# Nanobody mutations against a DUF4145 domain-containing protein

The target is a DUF4145 domain-containing protein: MDFLTFFSKLIEALAWPSVIVFVTHRYKSVLSGLLKSVTSLKVGEHFNATFSAQANEVAIASEEELPQELSTVQISLEKQILDLPPRLAILDAWKMVEDAIIFSLDKNNLMTTITMKEEIIRRTPQKGLLLLRNKGYLTTKQARLMNELRMMRNKVIHANLGIEPTQEDAENYVRSALAFINLLKNE

The starting nanobody, numbered sequentially along its chain: QVQLVESGGALVQPGGSLRLSCAASGFTSPGGFMRWYRQAPGKEREWVAGILSNVNIIKYEDSVKGRFTISRDDARNTVYLQMNSLKPEDTAVYYCAKIERLPDGDLYDYWGQGTQVTVSS

The predicted pose of the binder on its target:
């Protein structure tokens, strides 16, 4: 074997491993990006499944806890809200629940009880729910279910969680919300 | 600027009727939670009626149920209180009030100046 043939074979032997190393190293960044994308999708699917389960559980519990008679006007309101994209329907429904909580506190002269702490009600509807429960306007289970609706809305607001509610999720949420609005109207 | 203006208060005979108006101006959100309070001389202010139009809630204090009707004209951003079968105990200053939620989540409660309703023979 002459020296030219030896070096030729040596270059051939190293060319293939060098190509593999270069290709692996060059595409490392792309492969890492793809893995992150797949991981994000699986985390998002978990959050969506957990959200849907919570929406269904709250809807079932609300149907068991509250009268489900909706007026003709409330049925029309439900249809209007559910014409929105599911995320917006949930946000609008919760805003209406917040307004009903404030209405109930005001009607029952409980806004003065939160005086120096007005910011507490304006920023933490949970304390308004607790006050209504403590005064006997809500049962403990009713207040807990309404707080579940608040926590679900908070998950929807945090867009970095990637929650995309389904139409069924919005339907469950909105029906629960309207039942609680009707409860607060009647007290 | 933000303003609530009540009108329609008057002296009326027992059994008579009045219609109070509350015109809202300068608010960033139309509608919302509007209500009527009243305060008789020497008494605490009391809630009379409220309307939360975005969810169609209307509620009345028990003593005025069936006699008073609250309504809203969204085009004019005005709330009305139709008072029928008036009694001397309805004599009070009637206040319109509106709760507005600002984008930062703060609540502001705005009050009008009041309008006097007097029911006497």
């Amino acid at each position: 074997m002459d020296f030219l043939t030896f070096f030729s074979k040596l270059i051939e032997a190293l060319a293939w491993p060098s190509v593999i190393v270069f290709v692996t190293h060059r595409y490392k960044s792309v492969l890492s990006g793809l893995l992150k994308s797949v991981t994000s999708l699986k985390v998002g699917e978990h959050f969506n499944a957990t959200f849907s389960a919570q929406a269904n559980e709250v809807a079932i519990a609300s149907e068991e806890e509250l009268p489900q008679e909706l007026s003709t006007v409330q049925i029309s309101l439900e249809k209007q809200i559910l014409d929105l994209p599911p995320r917006l329907a949930i946000l609008d429904a919760w805003k209406m629940v917040e307004d009903a909580i404030i209405f109930s506190l005001d009607k029952n002269n409980l806004m003065t009880t939160i005086t120096m702490k007005e910011e507490i009600i304006r920023r933490t509807p949970q304390k308004g729910l607790l006050l209504l429960r403590n005064k006997g306007y809500l049962t403990t289970k009713q207040a807990r279910l309404m707080n579940e609706l608040r926590m679900m809305r908070n998950k929807v607001i945090h867009a970095n969680l990637g929650i995309e509610p389904t139409q069924e999720d919005a339907e469950n949420y909105v029906r629960s919300a309207l039942a609680f609005i009707n409860l607060l109207k009647n007290e | 600027q933000v303003q609530l203006v009540e009108s329609g208060g008057a002296l009326v005979q027992p059994g008579g009727s009045l219609r109070l108006s509350c015109a809202a101006s300068g608010f960033t959100s139309p509608g919302g939670f509007m209500r009527w309070y009243r305060q008789a001389p020497g008494k605490e202010r009391e809630w009379v009626a409220g309307i939360l139009s975005n969810v169609n809630i209307i509620k009345y204090e028990d003593s005025v149920k069936g006699r008073f009707t609250i309504s809203r004209d969204d085009a004019r951003n005005t709330v009305y209180l139709q008072m029928n079968s008036l009694k001397p105990e309805d004599t009070a200053v009637y206040y319109c009030a509106k709760i507005e939620r600002l984008p930062d989540g703060d609540l502001y409660d705005y009050w009008g100046q009041g309008t006097q309703v007097t029911v006497s023979s």

All structures and binding effects described here are predictions, not measurements.

1. Relative to the starting design, would N to D at position 56 plus L to Y at position 107 be expected to raise or lower binding? Raise it, most likely, so both mutations carry forward. In CDR2, D56 still lies against target V73 and adds a backbone hydrogen bond to target K185. In CDR3, Y107 keeps leucine's contact with target I102 and adds a hydrogen bond to target D99. Tyrosine plausibly suits this partly nonpolar, partly acidic patch, but neither mutation can be credited alone.

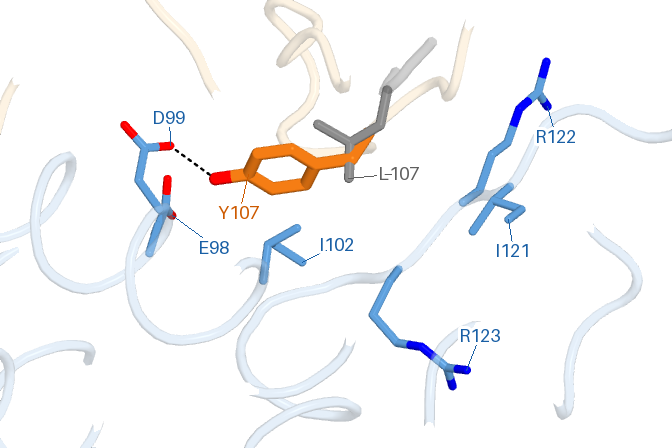
L to Y at position 107, with the old side chain gray, the new one orange, and target residues including D99 and I102 blue. Dashes in these pictures mark polar contacts in a single prediction; some don't hold up in repeat predictions, and the text doesn't count them.

2. With a budget only for improvements, does a candidate with R to S at position 101 and Y to T at position 108 qualify? It doesn't; predicted binding falls sharply. Binder R101 forms a salt bridge with target E98, while binder Y108 rests on target I120 and hydrogen-bonds to target R122. The shorter replacements probably cannot reach as far, though the candidate has no reliable pose to inspect.

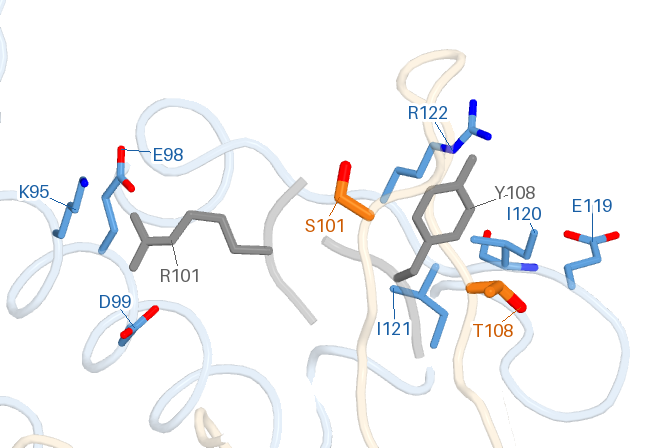
R to S at position 101 and Y to T at position 108, laid onto the earlier pose near target E98, I120 and R122.

3. Is the interaction likely to be reinforced by D to S at position 104? Yes, likely reinforced, and the mutation is kept. Neither side chain at this CDR3 position touches the target steadily, and binder D106 and Y108 lose contacts with target R122. The contacts do not explain the gain.

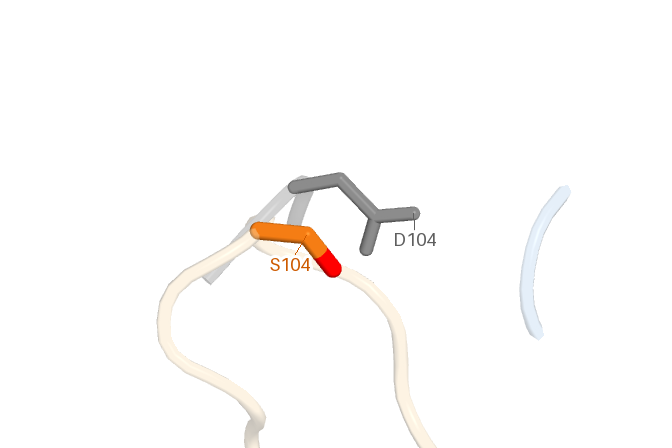
D to S at position 104, with the old binder laid onto the new pose and no target residue close enough to draw.

4. Compared with the best design so far, would R to K at position 101 raise or lower predicted binding? Lower it, by a wide margin. Arginine forms salt bridges with target E98 and D99, whereas lysine holds no steady contact and the binder adopts a different pose. Positive charge alone seems insufficient; arginine's broad guanidinium group may span the acidic pair better.

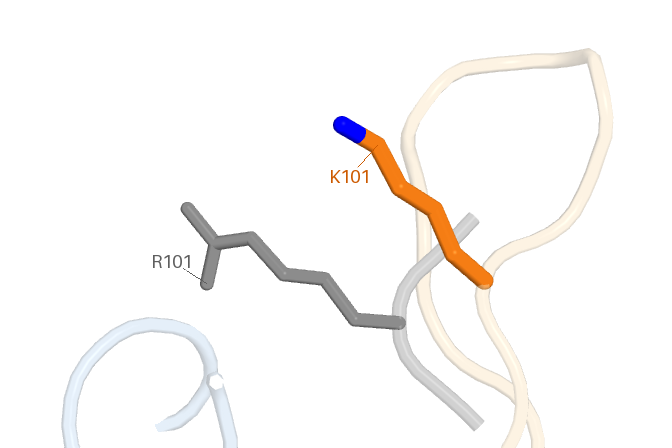
R to K at position 101, with the old binder laid onto the new pose and no target residue within drawing range.

5. If only gains in predicted binding are worth paying for, does K to Y at position 59 qualify? It doesn't; computed binding drops steeply. This CDR2 lysine lies along target F103, K107 and K185 and hydrogen-bonds to the target backbone at K185 and E187. The tyrosine candidate cannot be placed with confidence, perhaps because a rigid ring cannot imitate a flexible chain with a charged tip.

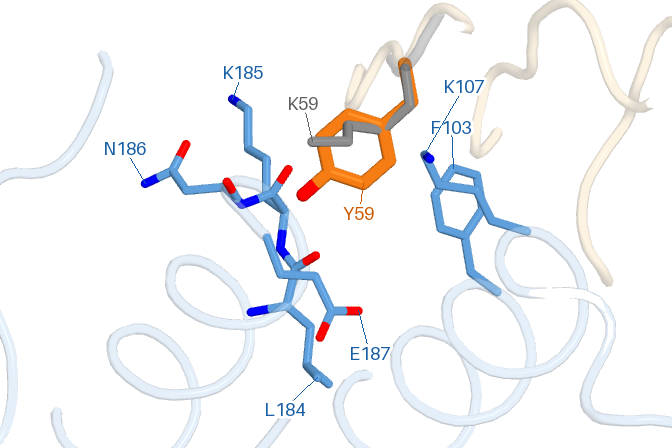
K to Y at position 59, laid onto the earlier pose near target F103, K107, K185 and E187.

6. Is I to R at position 57 likely to reinforce the interaction? No, it likely undermines it severely. Binder I57 nestles against target F103, I181 and K185. Arginine yields no dependable pose, and probably puts too much bulk and positive charge on a largely nonpolar patch beside a lysine.

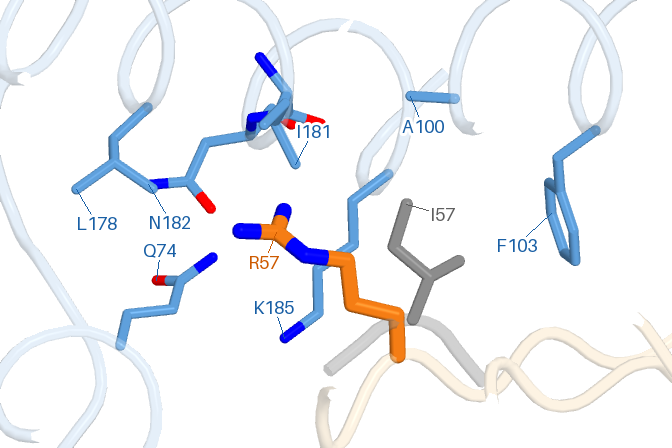
I to R at position 57, laid onto the earlier pose near target F103, I181 and K185.

7. Would V to E at position 55 be expected to raise or lower binding relative to the best design so far? Lower it greatly, most likely. Binder V55 sits on the hydrophobic side chains of target M96 and I181. No trustworthy pose emerges with glutamate, whose charge would presumably lose water there without gaining a partner.

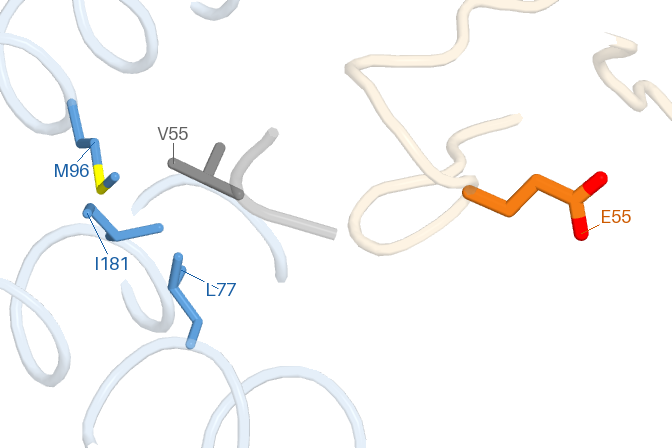
V to E at position 55, laid onto the earlier pose near target L77, M96 and I181.

8. On a budget reserved for improvements, does I to L at position 99 qualify? It qualifies; predicted binding goes up, and this candidate becomes the best design so far. The CDR3 side chain stays against target D106 but trades target I102 for R122. Elsewhere, binder K59 gains a salt bridge with target E187 while losing its contacts with target K185. Moving the side chain's branch may improve the fit, though no single contact clearly accounts for the result.

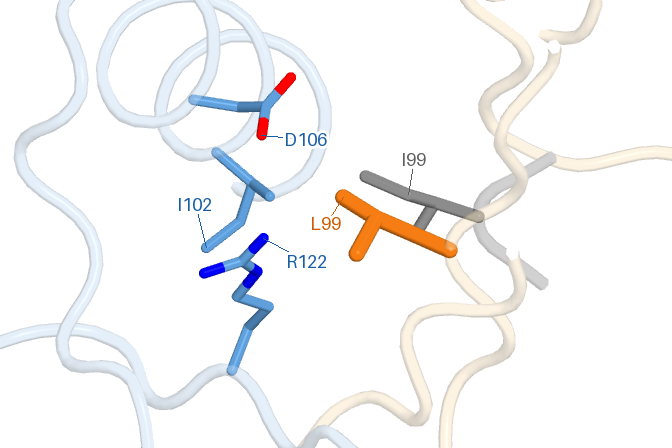
I to L at position 99, with target I102, D106 and R122.

9. Is the interaction likely to be strengthened by F to W at position 33? No, likely much weakened. In CDR1, F33 presses against target F103 and D106 on the face of a helix. The candidate has no reliable pose, which suggests that the larger indole ring does not fit this space.

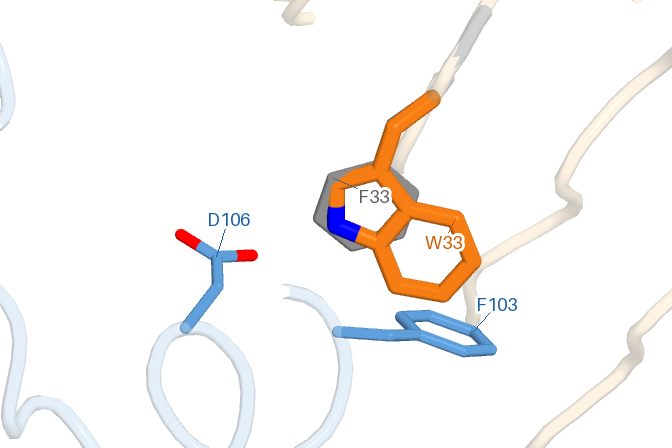
F to W at position 33, laid onto the earlier pose beside target F103 and D106.

10. Against the best design so far, would I to V at position 57 plus K to R at position 59 be expected to raise or lower binding? Lower it substantially, most likely. Binder I57 touches target A100, F103, I181 and K185, while binder K59 hydrogen-bonds to target S104 and the backbone of L184 and pairs with target E187. Valine may leave a gap, or arginine may crowd the lysine's site. With both changed and no dependable pose, the blame cannot be assigned.

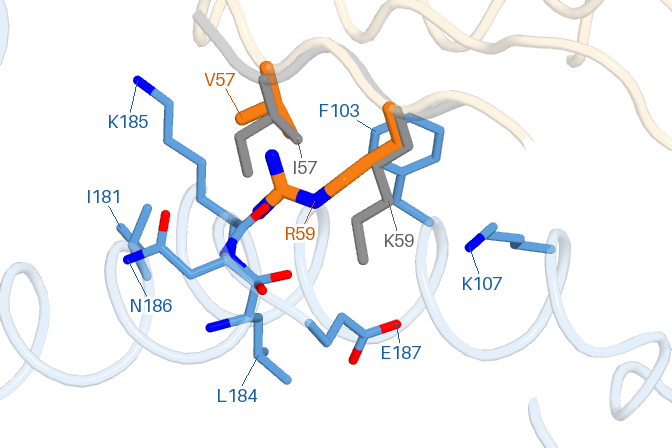
I to V at position 57 and K to R at position 59, laid onto the earlier pose near target F103, I181, K185 and E187.

11. If a candidate must improve computed binding to earn a place, does N to D at position 54 qualify? It doesn't; predicted binding is about flat, so asparagine stays. Binder N54 hydrogen-bonds to target D99, whereas aspartate only grazes target L77. That hydrogen bond appears to be dispensable.

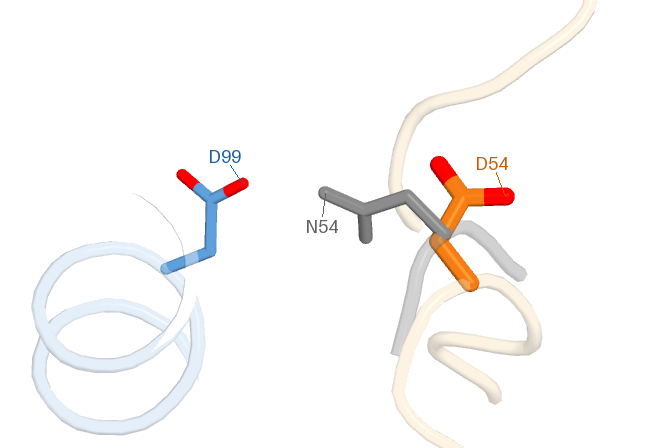
N to D at position 54, with target D99.

12. Is L to Y at position 52 likely to reinforce the interaction? No, it likely undermines it badly. Binder L52 lies against target D99 and F103. Tyrosine keeps the F103 contact and hydrogen-bonds to target D106, but the pose shifts, and binder W47 loses both its contact with target F103 and its hydrogen bond to target D106. The larger ring seems to gain its bond by displacing the binder.

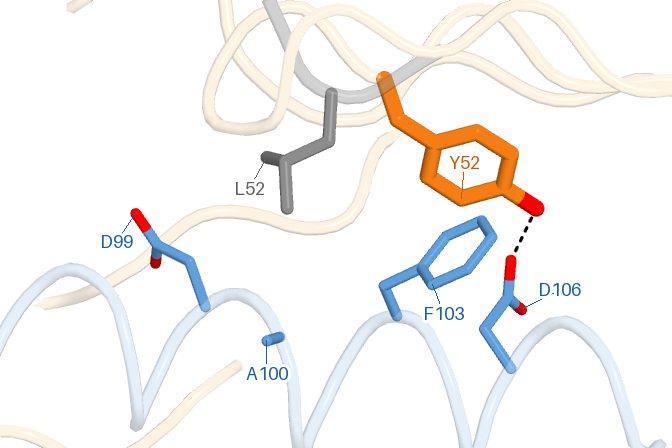
L to Y at position 52, with target D99, A100, F103 and D106.

13. Would D to G at position 106 of the binder be expected to raise or lower binding? Neither; it leaves predicted binding about unchanged, and the mutation is not kept. The aspartate touches target I121 and forms a salt bridge with target R123, while glycine merely brushes I121. This salt bridge to a target loop apparently adds little, or contacts gained by binder W47 and K59 offset its loss.

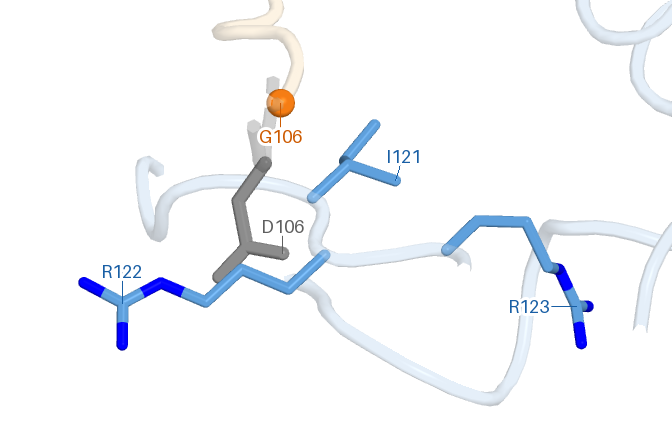
D to G at position 106 of the binder, with target I121, R122 and R123.

14. With funds only for predicted improvements, does G to I at position 50 qualify? It doesn't; modelled binding falls a long way. Binder G50 just reaches target F103, and the isoleucine candidate cannot be placed reliably. Glycine's lack of a side chain may be what leaves room for the target's ring.

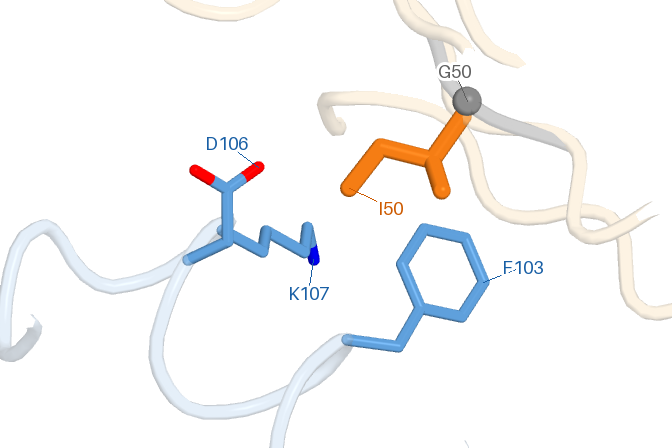
G to I at position 50, laid onto the earlier pose near target F103, D106 and K107.

15. Is the interaction likely to be reinforced by D to S at position 109? No, likely undermined. Binder D109 forms a salt bridge with target R122 and a backbone-to-backbone hydrogen bond with target I120. Serine makes only a backbone bond, now with target E119. Losing the negative charge plausibly loosens the hold on this loop.

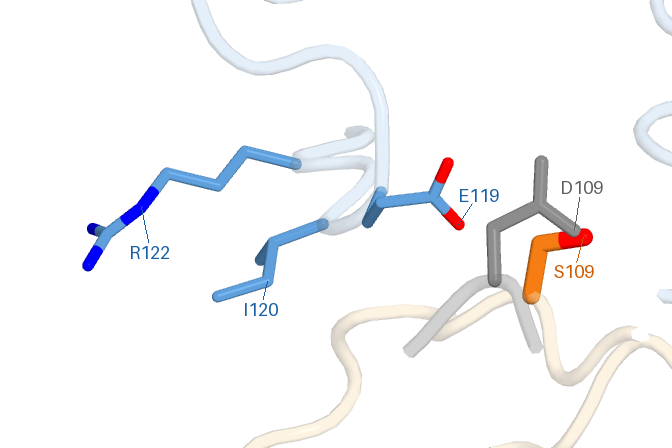
D to S at position 109, with target E119, I120 and R122.

16. Relative to the best design so far, would N to G at position 54 raise or lower expected binding? Lower it sharply, most likely, and no reliable pose remains. Asparagine's hydrogen bond to target D99 is a poor explanation, since aspartate loses it without evident cost. Glycine may instead make CDR2 too flexible to hold its shape.

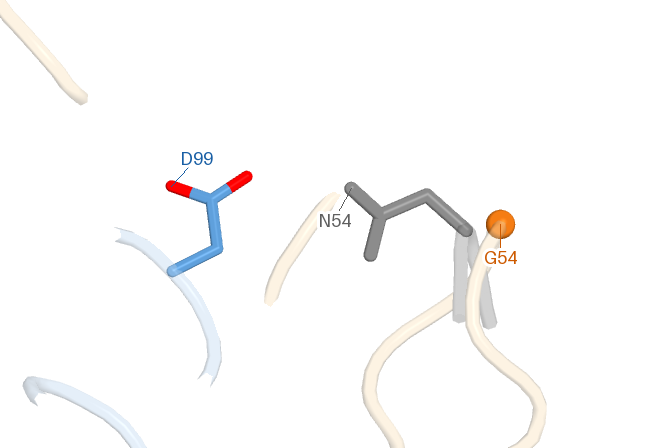
N to G at position 54, laid onto the earlier pose beside target D99.

17. If the budget covers only improvements, does G to N at position 32 qualify? It qualifies; predicted binding rises, and the mutation carries forward. Neither residue at this CDR1 position contacts the target steadily. Binder R35 gains contact with target D106 and no longer sits close to the like charge of target R122, while binder K59 regains target K185. The benefit may be indirect, through loop shape, but the contacts do not settle it.

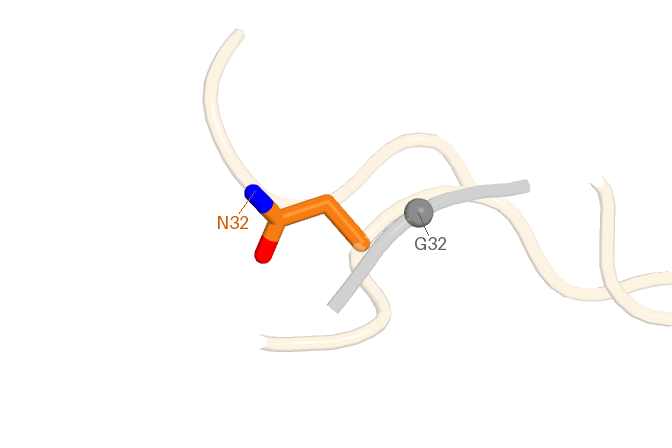
G to N at position 32, with no target residue close enough to draw.

18. Is R to S at position 101, on its own, likely to reinforce the interaction? No, it likely weakens it, so arginine stays. Serine hydrogen-bonds to target K95 but gives up the salt bridges with target E98 and D99, which probably explains the decline. The loss is milder than with lysine or the paired mutation in candidate 2, although those are made in different backgrounds.

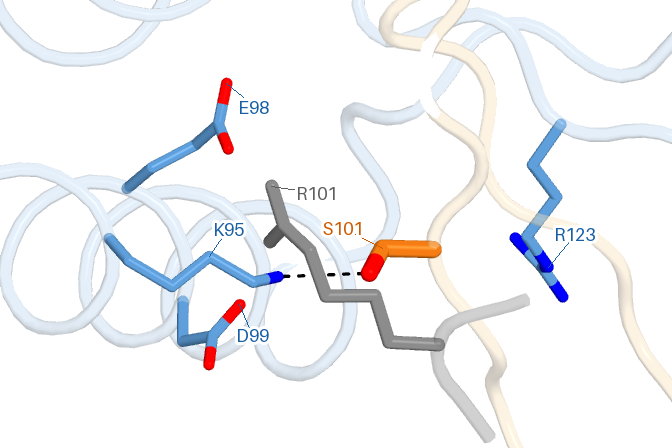
R to S at position 101, with target K95, E98, D99 and R123.

The best design overall is candidate 17, which has a confidently modelled interface and is predicted to bind far better than the start. It carries G to N at position 32, N to D at position 56, I to L at position 99, D to S at position 104 and L to Y at position 107.

Its sequence is: QVQLVESGGALVQPGGSLRLSCAASGFTSPGNFMRWYRQAPGKEREWVAGILSNVDIIKYEDSVKGRFTISRDDARNTVYLQMNSLKPEDTAVYYCAKLERLPSGDYYDYWGQGTQVTVSS

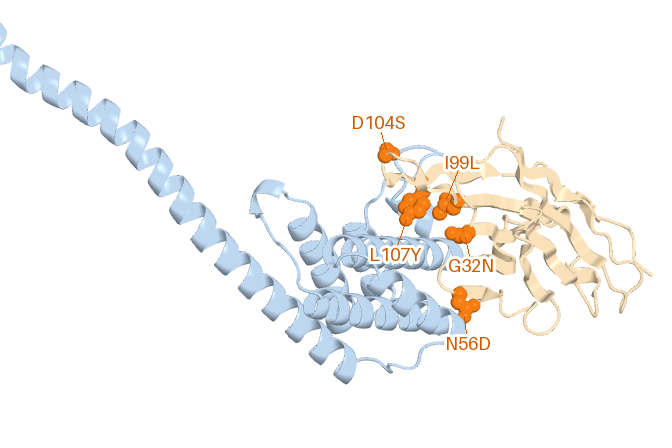
The whole final complex, with the target pale blue, the binder pale orange and the side chains that differ from the start as orange spheres.

The predictions favor a binder that fits closely around target F103 and the neighboring M96 and I181. Binder F33, W47, L52, V55 and I57 supply that nonpolar surface, with glycine at position 50 apparently leaving room. Binder R35, Y37 and W47 offer polar partners to target D106, though no candidate varies them.

Around this core, the predictions favor arginine at binder position 101 for target E98 and D99, lysine at 59 for the target's C-terminal residues, and aspartate at 109 against the target loop around I120. Binder D56 and Y107 are favored as a pair, and leucine is preferred to isoleucine at 99. Binder N32 and S104 appear to help without steady contact, while binder position 106 tolerates glycine and position 54 tolerates aspartate.

The predictions argue against charged side chains at binder positions 55 and 57, extra bulk at 33, 50 and 52, an aromatic ring at 59, and glycine at 54. Even a conservative exchange, such as lysine for arginine at 101, can be costly where the modelled fit is close.